# Side-chain changes in a nanobody against a NUDIX domain protein

The target was a NUDIX domain-containing protein from Bacillaceae.

Target sequence: MGYCEDIREMIGDSPLIIVRPSVAIINYKEEIFLSQNVDGIWTIPGGTLQLNESVEECITRIVFENIGINIKALKLFGVYSGQELINRVDERYHTVAIGYLCTEYEGEITPESNQGIEAGFFRFNQ

Starting nanobody, numbered sequentially along the chain: QVQLVESGGGLVQAGGSLRLSCAASGIHPFILFMGWYRQAPGKERELVAGILIPLEIKYYADSVKGRFTISRDNAKNTVYLQMNSLKPEDTAVYYCAAFLLPAYIYDYWGQGTQVTVSS

Backbone model:
């Protein structure tokens, strides 16, 4: 059971601010890694920050767990918050989004994931 | 959420130049990519030029390399497409696009601006 679930049980329906790091992984062909979830929405890898980890450690953990690669370098490109980052599925969550870039990694990316039907590297004209 | 406003299209003689502008307005949590696509009659929409904003990587279609230059105003989320040495085959509706990441990737498109290059 994760930190956010534990806090939700304690506070009920009260709003909860969460931190969600995510990473745009760009390969040597300048394609971006995306996966499609069960709702048909394309996204970059990301997850909810847990206790006792940095945002970079969170990204590294999630990418390894879900994609199977080891990130070697990360570059911060933005921190965003505000009304538009309230979770549209569950408005009791307000997200601080932290976006990273990764162009250096090791390992092979598996096309399938637990989160979606399709995953892989895509050109921006696709 | 995000509105894209194109300007700068029009009619020009072959060999001439035009400069397209696209301003993104509204709330912008992440703008990952901005660029220009075009669609000529009877053809599919194609990428003309774009910028992967965090790395400033620029993309160009082979048909426009050396003639078109994409640039960005860092302060205003505005991209420009300088189109030089225009040819009749560049005639198309040009669309601005932005790809954003609040929690999911959303693609936003402008209404398009007509570029017509006469012989």

All structures, and all gains, losses and ties in binding, were computed rather than measured.

## I27V+F30H+L55V+I105L

The starting nanobody was the first reference. Its I27 touched target E84, F30 lay against target F77, G78 and Y80, L55 met target L101, and I105 met target L34 and W42. Carrying these changes, the binder was predicted to attach less firmly. No reliable pose emerged, though smaller or more polar side chains may have weakened the hydrophobic packing.

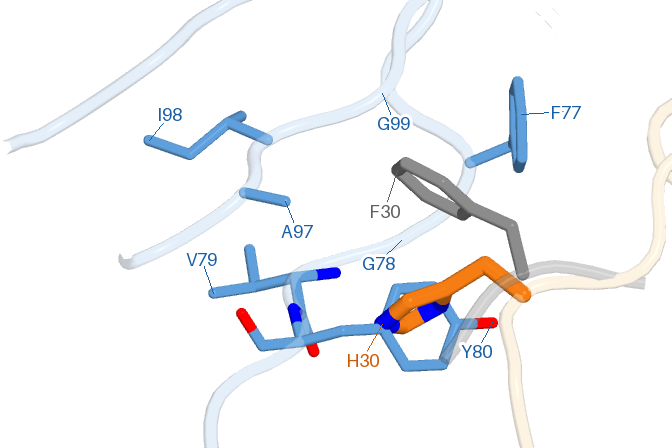
F30H, overlaid on the reference pose near target F77, G78 and Y80, with the old side chain gray, the new one orange and target residues blue. Throughout, dashed lines are the polar contacts of just the one model drawn; the discussion ignores those that don't recur across predictions.

## F30M+F33M+L52R+P102A

Binder F30 rested on target F77, G78 and Y80, F33 on target F124, L52 on target I26 and F124, and P102 on target L85. In silico, this mutant lowered affinity. Its placement was uncertain, but a charged arginine may have suited the nonpolar surroundings of L52 poorly.

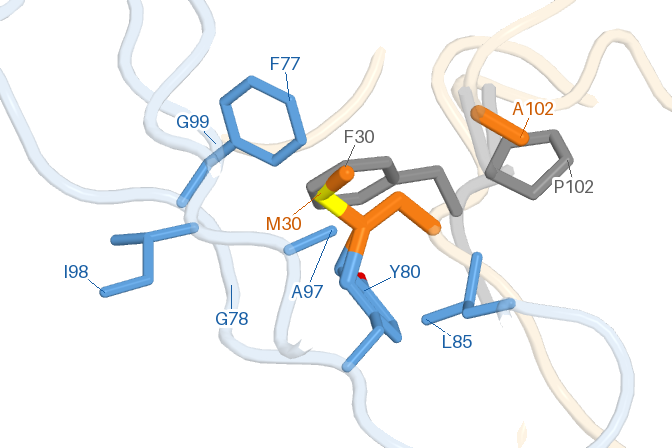
F30M and P102A with target F77, Y80 and L85.

## L32V+F33Y+Y104E+Y106R

Binder L32 grazed target I32, F77 and F124, F33 touched target F124, Y104 met target I41 and T43, and Y106 had no lasting partner. Given these changes, the binder was expected to bind worse. The new contacts could not be established. One possible cost was trading an aromatic ring for a charge beside target I41.

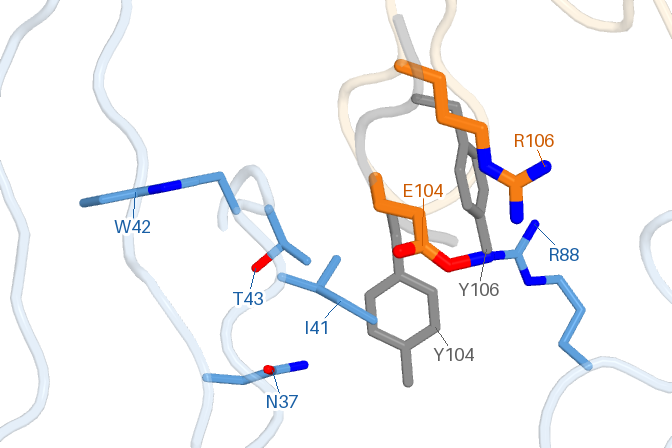
Y104E and Y106R with target I41, T43 and R88.

## P29F+F33P+P54L+Y106I

Binder P29 sat against target Y80, E84 and L85, F33 against target F124, and P54 against target F77 and L101, while Y106 made no stable contact. With these changes, the modelled attachment was less firm. There was no dependable pose, but removing two prolines and adding another could have reshaped the CDR1 and CDR2 binding loops.

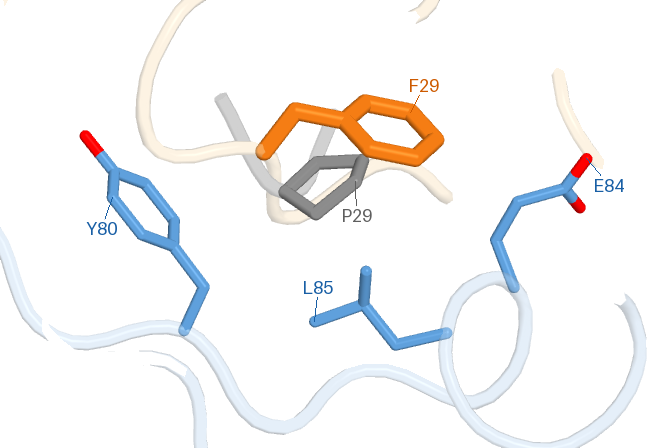
P29F with target Y80, E84 and L85.

## Y106K

Binder Y106, in CDR3, had no regular contact with the target. In silico, Y106K left affinity about the same. Lysine found no steady partner either, and binder F99 lost contact with target F124. Position 106 appeared to contribute little, and the reference was kept.

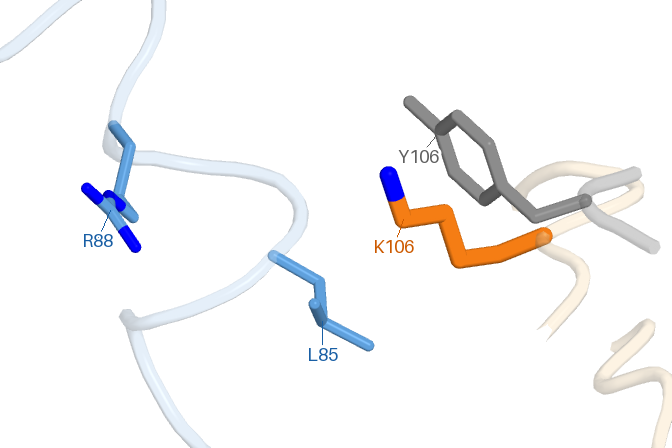
Y106K with target L85 and R88.

## I27L+Y106R

Binder I27, in CDR1, touched target E84, whereas Y106 was unengaged. Given this pair, the binder was expected to bind much as before. A conservative swap and a change outside the contact surface could plausibly be neutral, but the pose was too uncertain to confirm that reading. Neither change was retained.

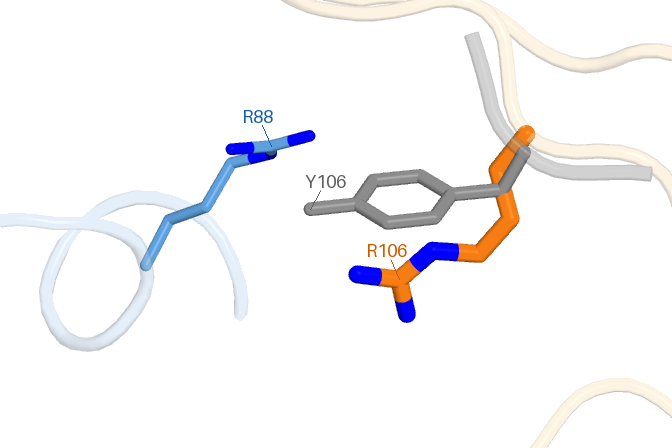
Y106R with target R88.

## F30D+L52I

Binder F30 covered target F77, G78 and Y80, and L52, in CDR2, touched target I26 and F124. Carrying F30D+L52I, the binder was predicted to hold less firmly. It could not be placed reliably. Aspartate is costly to strip of water and may have matched the aromatic patch poorly, although L52I could also have contributed.

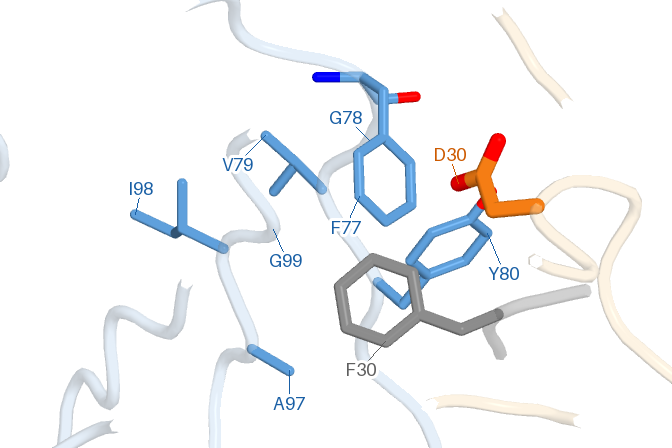
F30D, overlaid on the reference pose, with target F77, G78 and Y80.

## F30M

Here only binder F30, the CDR1 ring against target F77, G78 and Y80, was replaced. Computed affinity was essentially unaltered. Methionine reached the same residues, suggesting that a flexible nonpolar chain could stand in for the ring. The starting nanobody remained the reference.

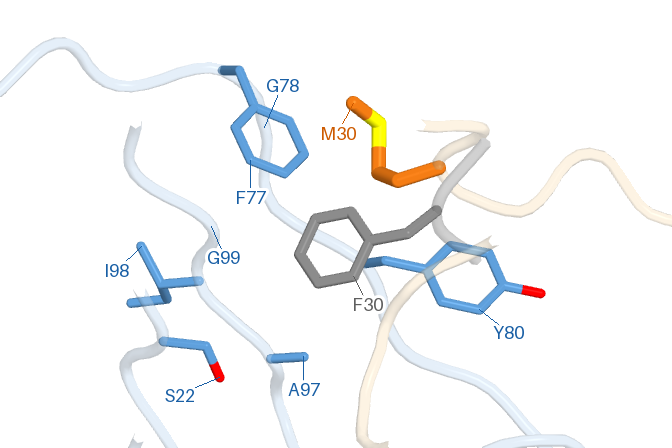
F30M with target F77, G78 and Y80.

## P29F+I57R

Binder P29, in CDR1, contacted target Y80, E84 and L85, and I57, in CDR2, lay against target E30. Given P29F+I57R, the binder was expected to bind better, and this mutant became the reference.

F29 touched target Y80 and L85, while R57 kept the contact with target E30 and added a salt bridge to it. Binder P102 gained target Y80, but binder F30, P54 and L55 lost target Y80, F77 and L101, respectively. Charge pairing, a broader aromatic surface or both may have helped.

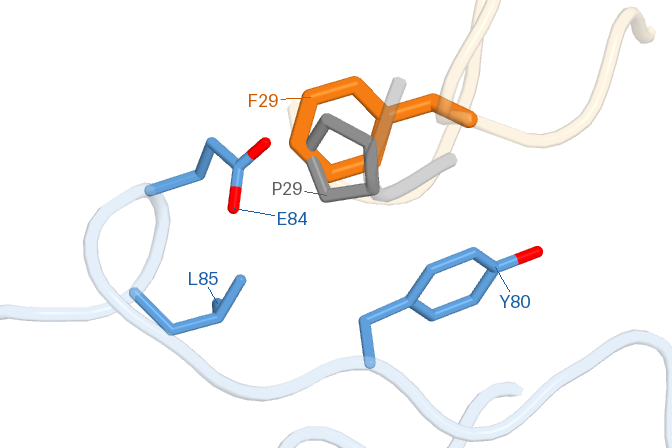
P29F with target Y80, E84 and L85.

## F33R

In the new reference, binder F33 in CDR1 leaned on target F124. Carrying F33R, the binder was predicted to attach less firmly. No trustworthy pose showed where the arginine went, but it may have sacrificed aromatic packing without adequate compensation.

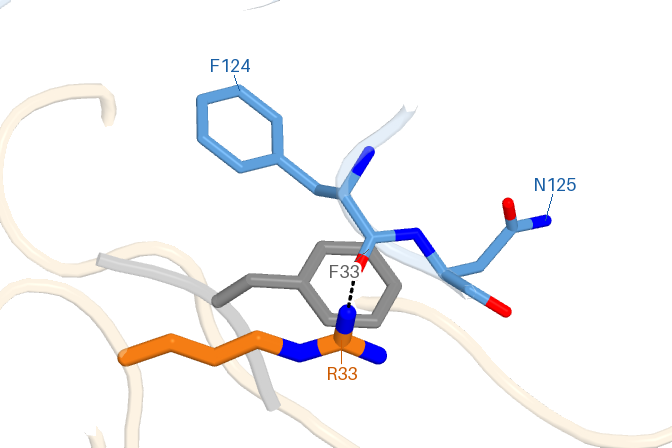
F33R with target F124 and N125.

## F30K+F33R+L55D+A103F

Binder F30 touched target F77, F33 touched target F124, and L55 touched target T103, while A103 in CDR3 lacked a consistent partner. In silico, the combination raised affinity, and it became the reference.

The binder shifted on the target. K30 lay along target F77 and Y80, and D55 met target L101. R33 stayed against target F124, formed a salt bridge with target E30 and hydrogen-bonded to target N125. F103 reached target R20 and L85, and its backbone hydrogen-bonded to target T43. Elsewhere, binder L32, Y37 and L52 gained contacts with target A24, N125 and L101, respectively, while binder L47, L52 and R57 lost packing against target N125, F124 and E30.

Since F33R alone had been unfavorable, the accompanying changes may have positioned the arginine for its polar partners, or simply outweighed its cost.

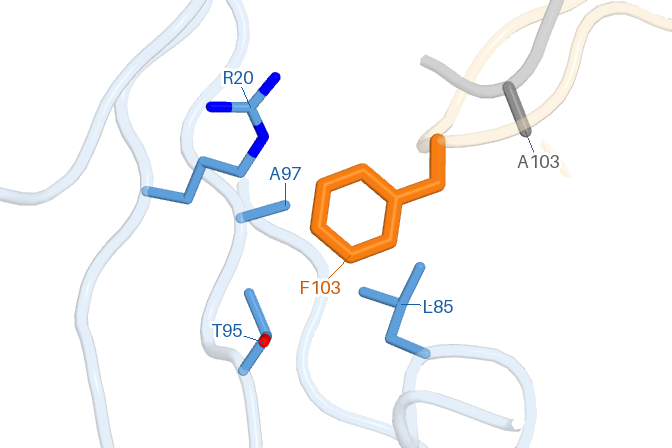
A103F with target R20 and L85.

## Y59I+I105M

Binder Y59, in CDR2, rested against target E30, and I105, in CDR3, against target L34 and W42. Given these changes, the binder was expected to bind far worse. No credible pose was available to explain the drop. Both replacements were hydrophobic, so side-chain shape may have mattered at one or both sites.

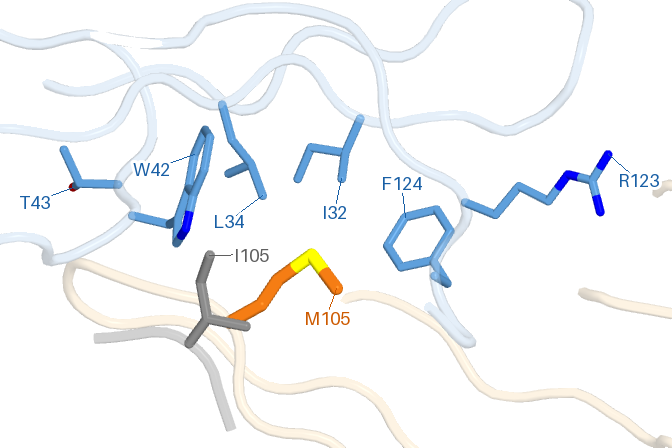
I105M with target L34, W42 and T43.

## P54L

Binder P54, in CDR2, touched target F77 and L101, and its backbone hydrogen-bonded to target K75. Carrying P54L, the binder was predicted to attach less firmly. Leucine touched these residues but lacked the hydrogen bond. Binder R33 and Y37 also lost their hydrogen bonds to target N125, and Y37 its bond to the target F124 backbone. New contacts from binder F103 and Y104 to target I44 and T43 apparently did not compensate. The rigid proline may have helped align the wider interface.

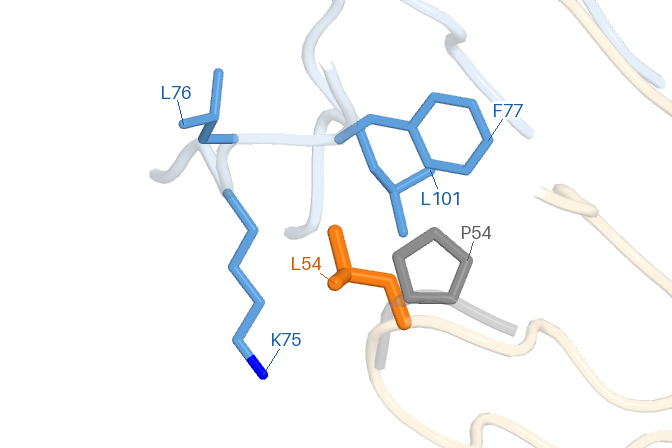
P54L with target K75, F77 and L101.

## R33I+Y59H+F103Y+D107R

Binder R33 engaged target E30, F124 and N125, and Y59 touched target E30. F103 contacted target R20, L85 and T43, and D107 hydrogen-bonded to target N125. In silico, this mutant lowered affinity sharply. Its pose was unresolved, but disruption of the polar network around target E30 and N125 was a plausible cause.

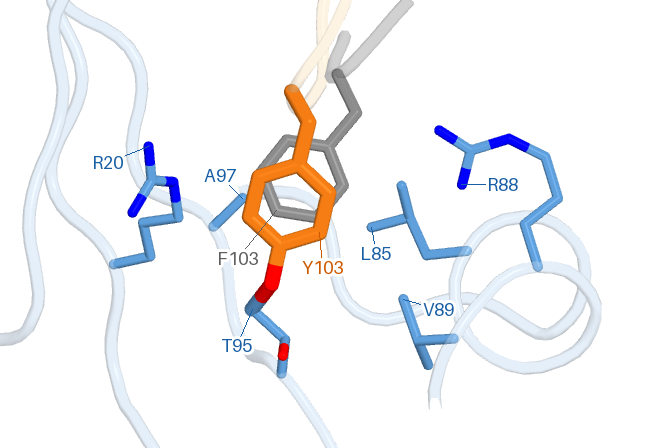
F103Y with target R20, L85 and R88.

## L101V

Binder L101, in CDR3, nestled against target I44 and F77. Given L101V, the binder was expected to bind better, and the change was kept. Valine preserved both contacts, binder I105 gained target T43, and binder K30 lost target F77. The shorter side chain may have let the loop settle more comfortably, although the contacts alone did not establish this.

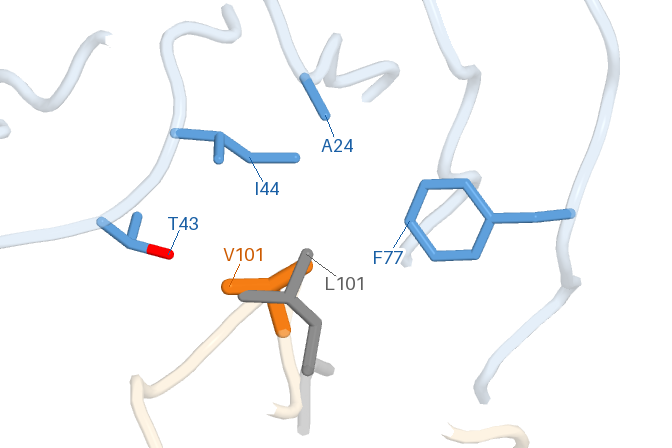
L101V with target T43, I44 and F77.

## P29F+F30K+F33R+L55D+I57R+L101V+A103F

The best design combined these changes. It was predicted to bind far better than the starting nanobody, with moderate confidence in the modelled interface.

Final sequence: QVQLVESGGGLVQAGGSLRLSCAASGIHFKILRMGWYRQAPGKERELVAGILIPDERKYYADSVKGRFTISRDNAKNTVYLQMNSLKPEDTAVYYCAAFLVPFYIYDYWGQGTQVTVSS

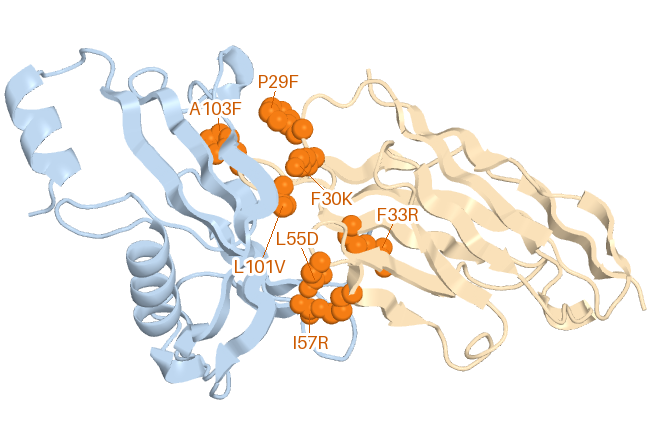
The final complex, with the target pale blue, the binder pale orange and side chains that differ from the start as orange spheres.

## What the predictions favored for this target

The predictions favored well-fitted nonpolar side chains across the target's hydrophobic surface. Aromatic binder residues F29 and F103 covered target Y80 and L85, L52 met target I26 and L101, and I105 met target L34 and W42. Binder P102 and Y104 extended this packing to target I44 and I41. Single changes gave the clearest preferences: valine over leucine at binder position 101, and proline over leucine at 54, both beside target F77.

Around target E30 and N125, the favored design offered complementary charge and hydrogen bonds through binder R33, Y37 and D107, with Y59 against E30. Arginine at 33 was favored only alongside F30K, L55D and A103F. Binder R57, introduced with F29, ended up hydrogen-bonded to the target C102 backbone.

Binder position 106 tolerated a positive charge, and position 30 accepted methionine or, in combination, lysine, both long and flexible. The predictions argued against P54L and against F33R alone. With less certainty about the individual causes, they also disfavored combinations that put an acid at binder position 30 or 104 and, most strongly, those that replaced Y59 together with I105 or with R33, F103 and D107.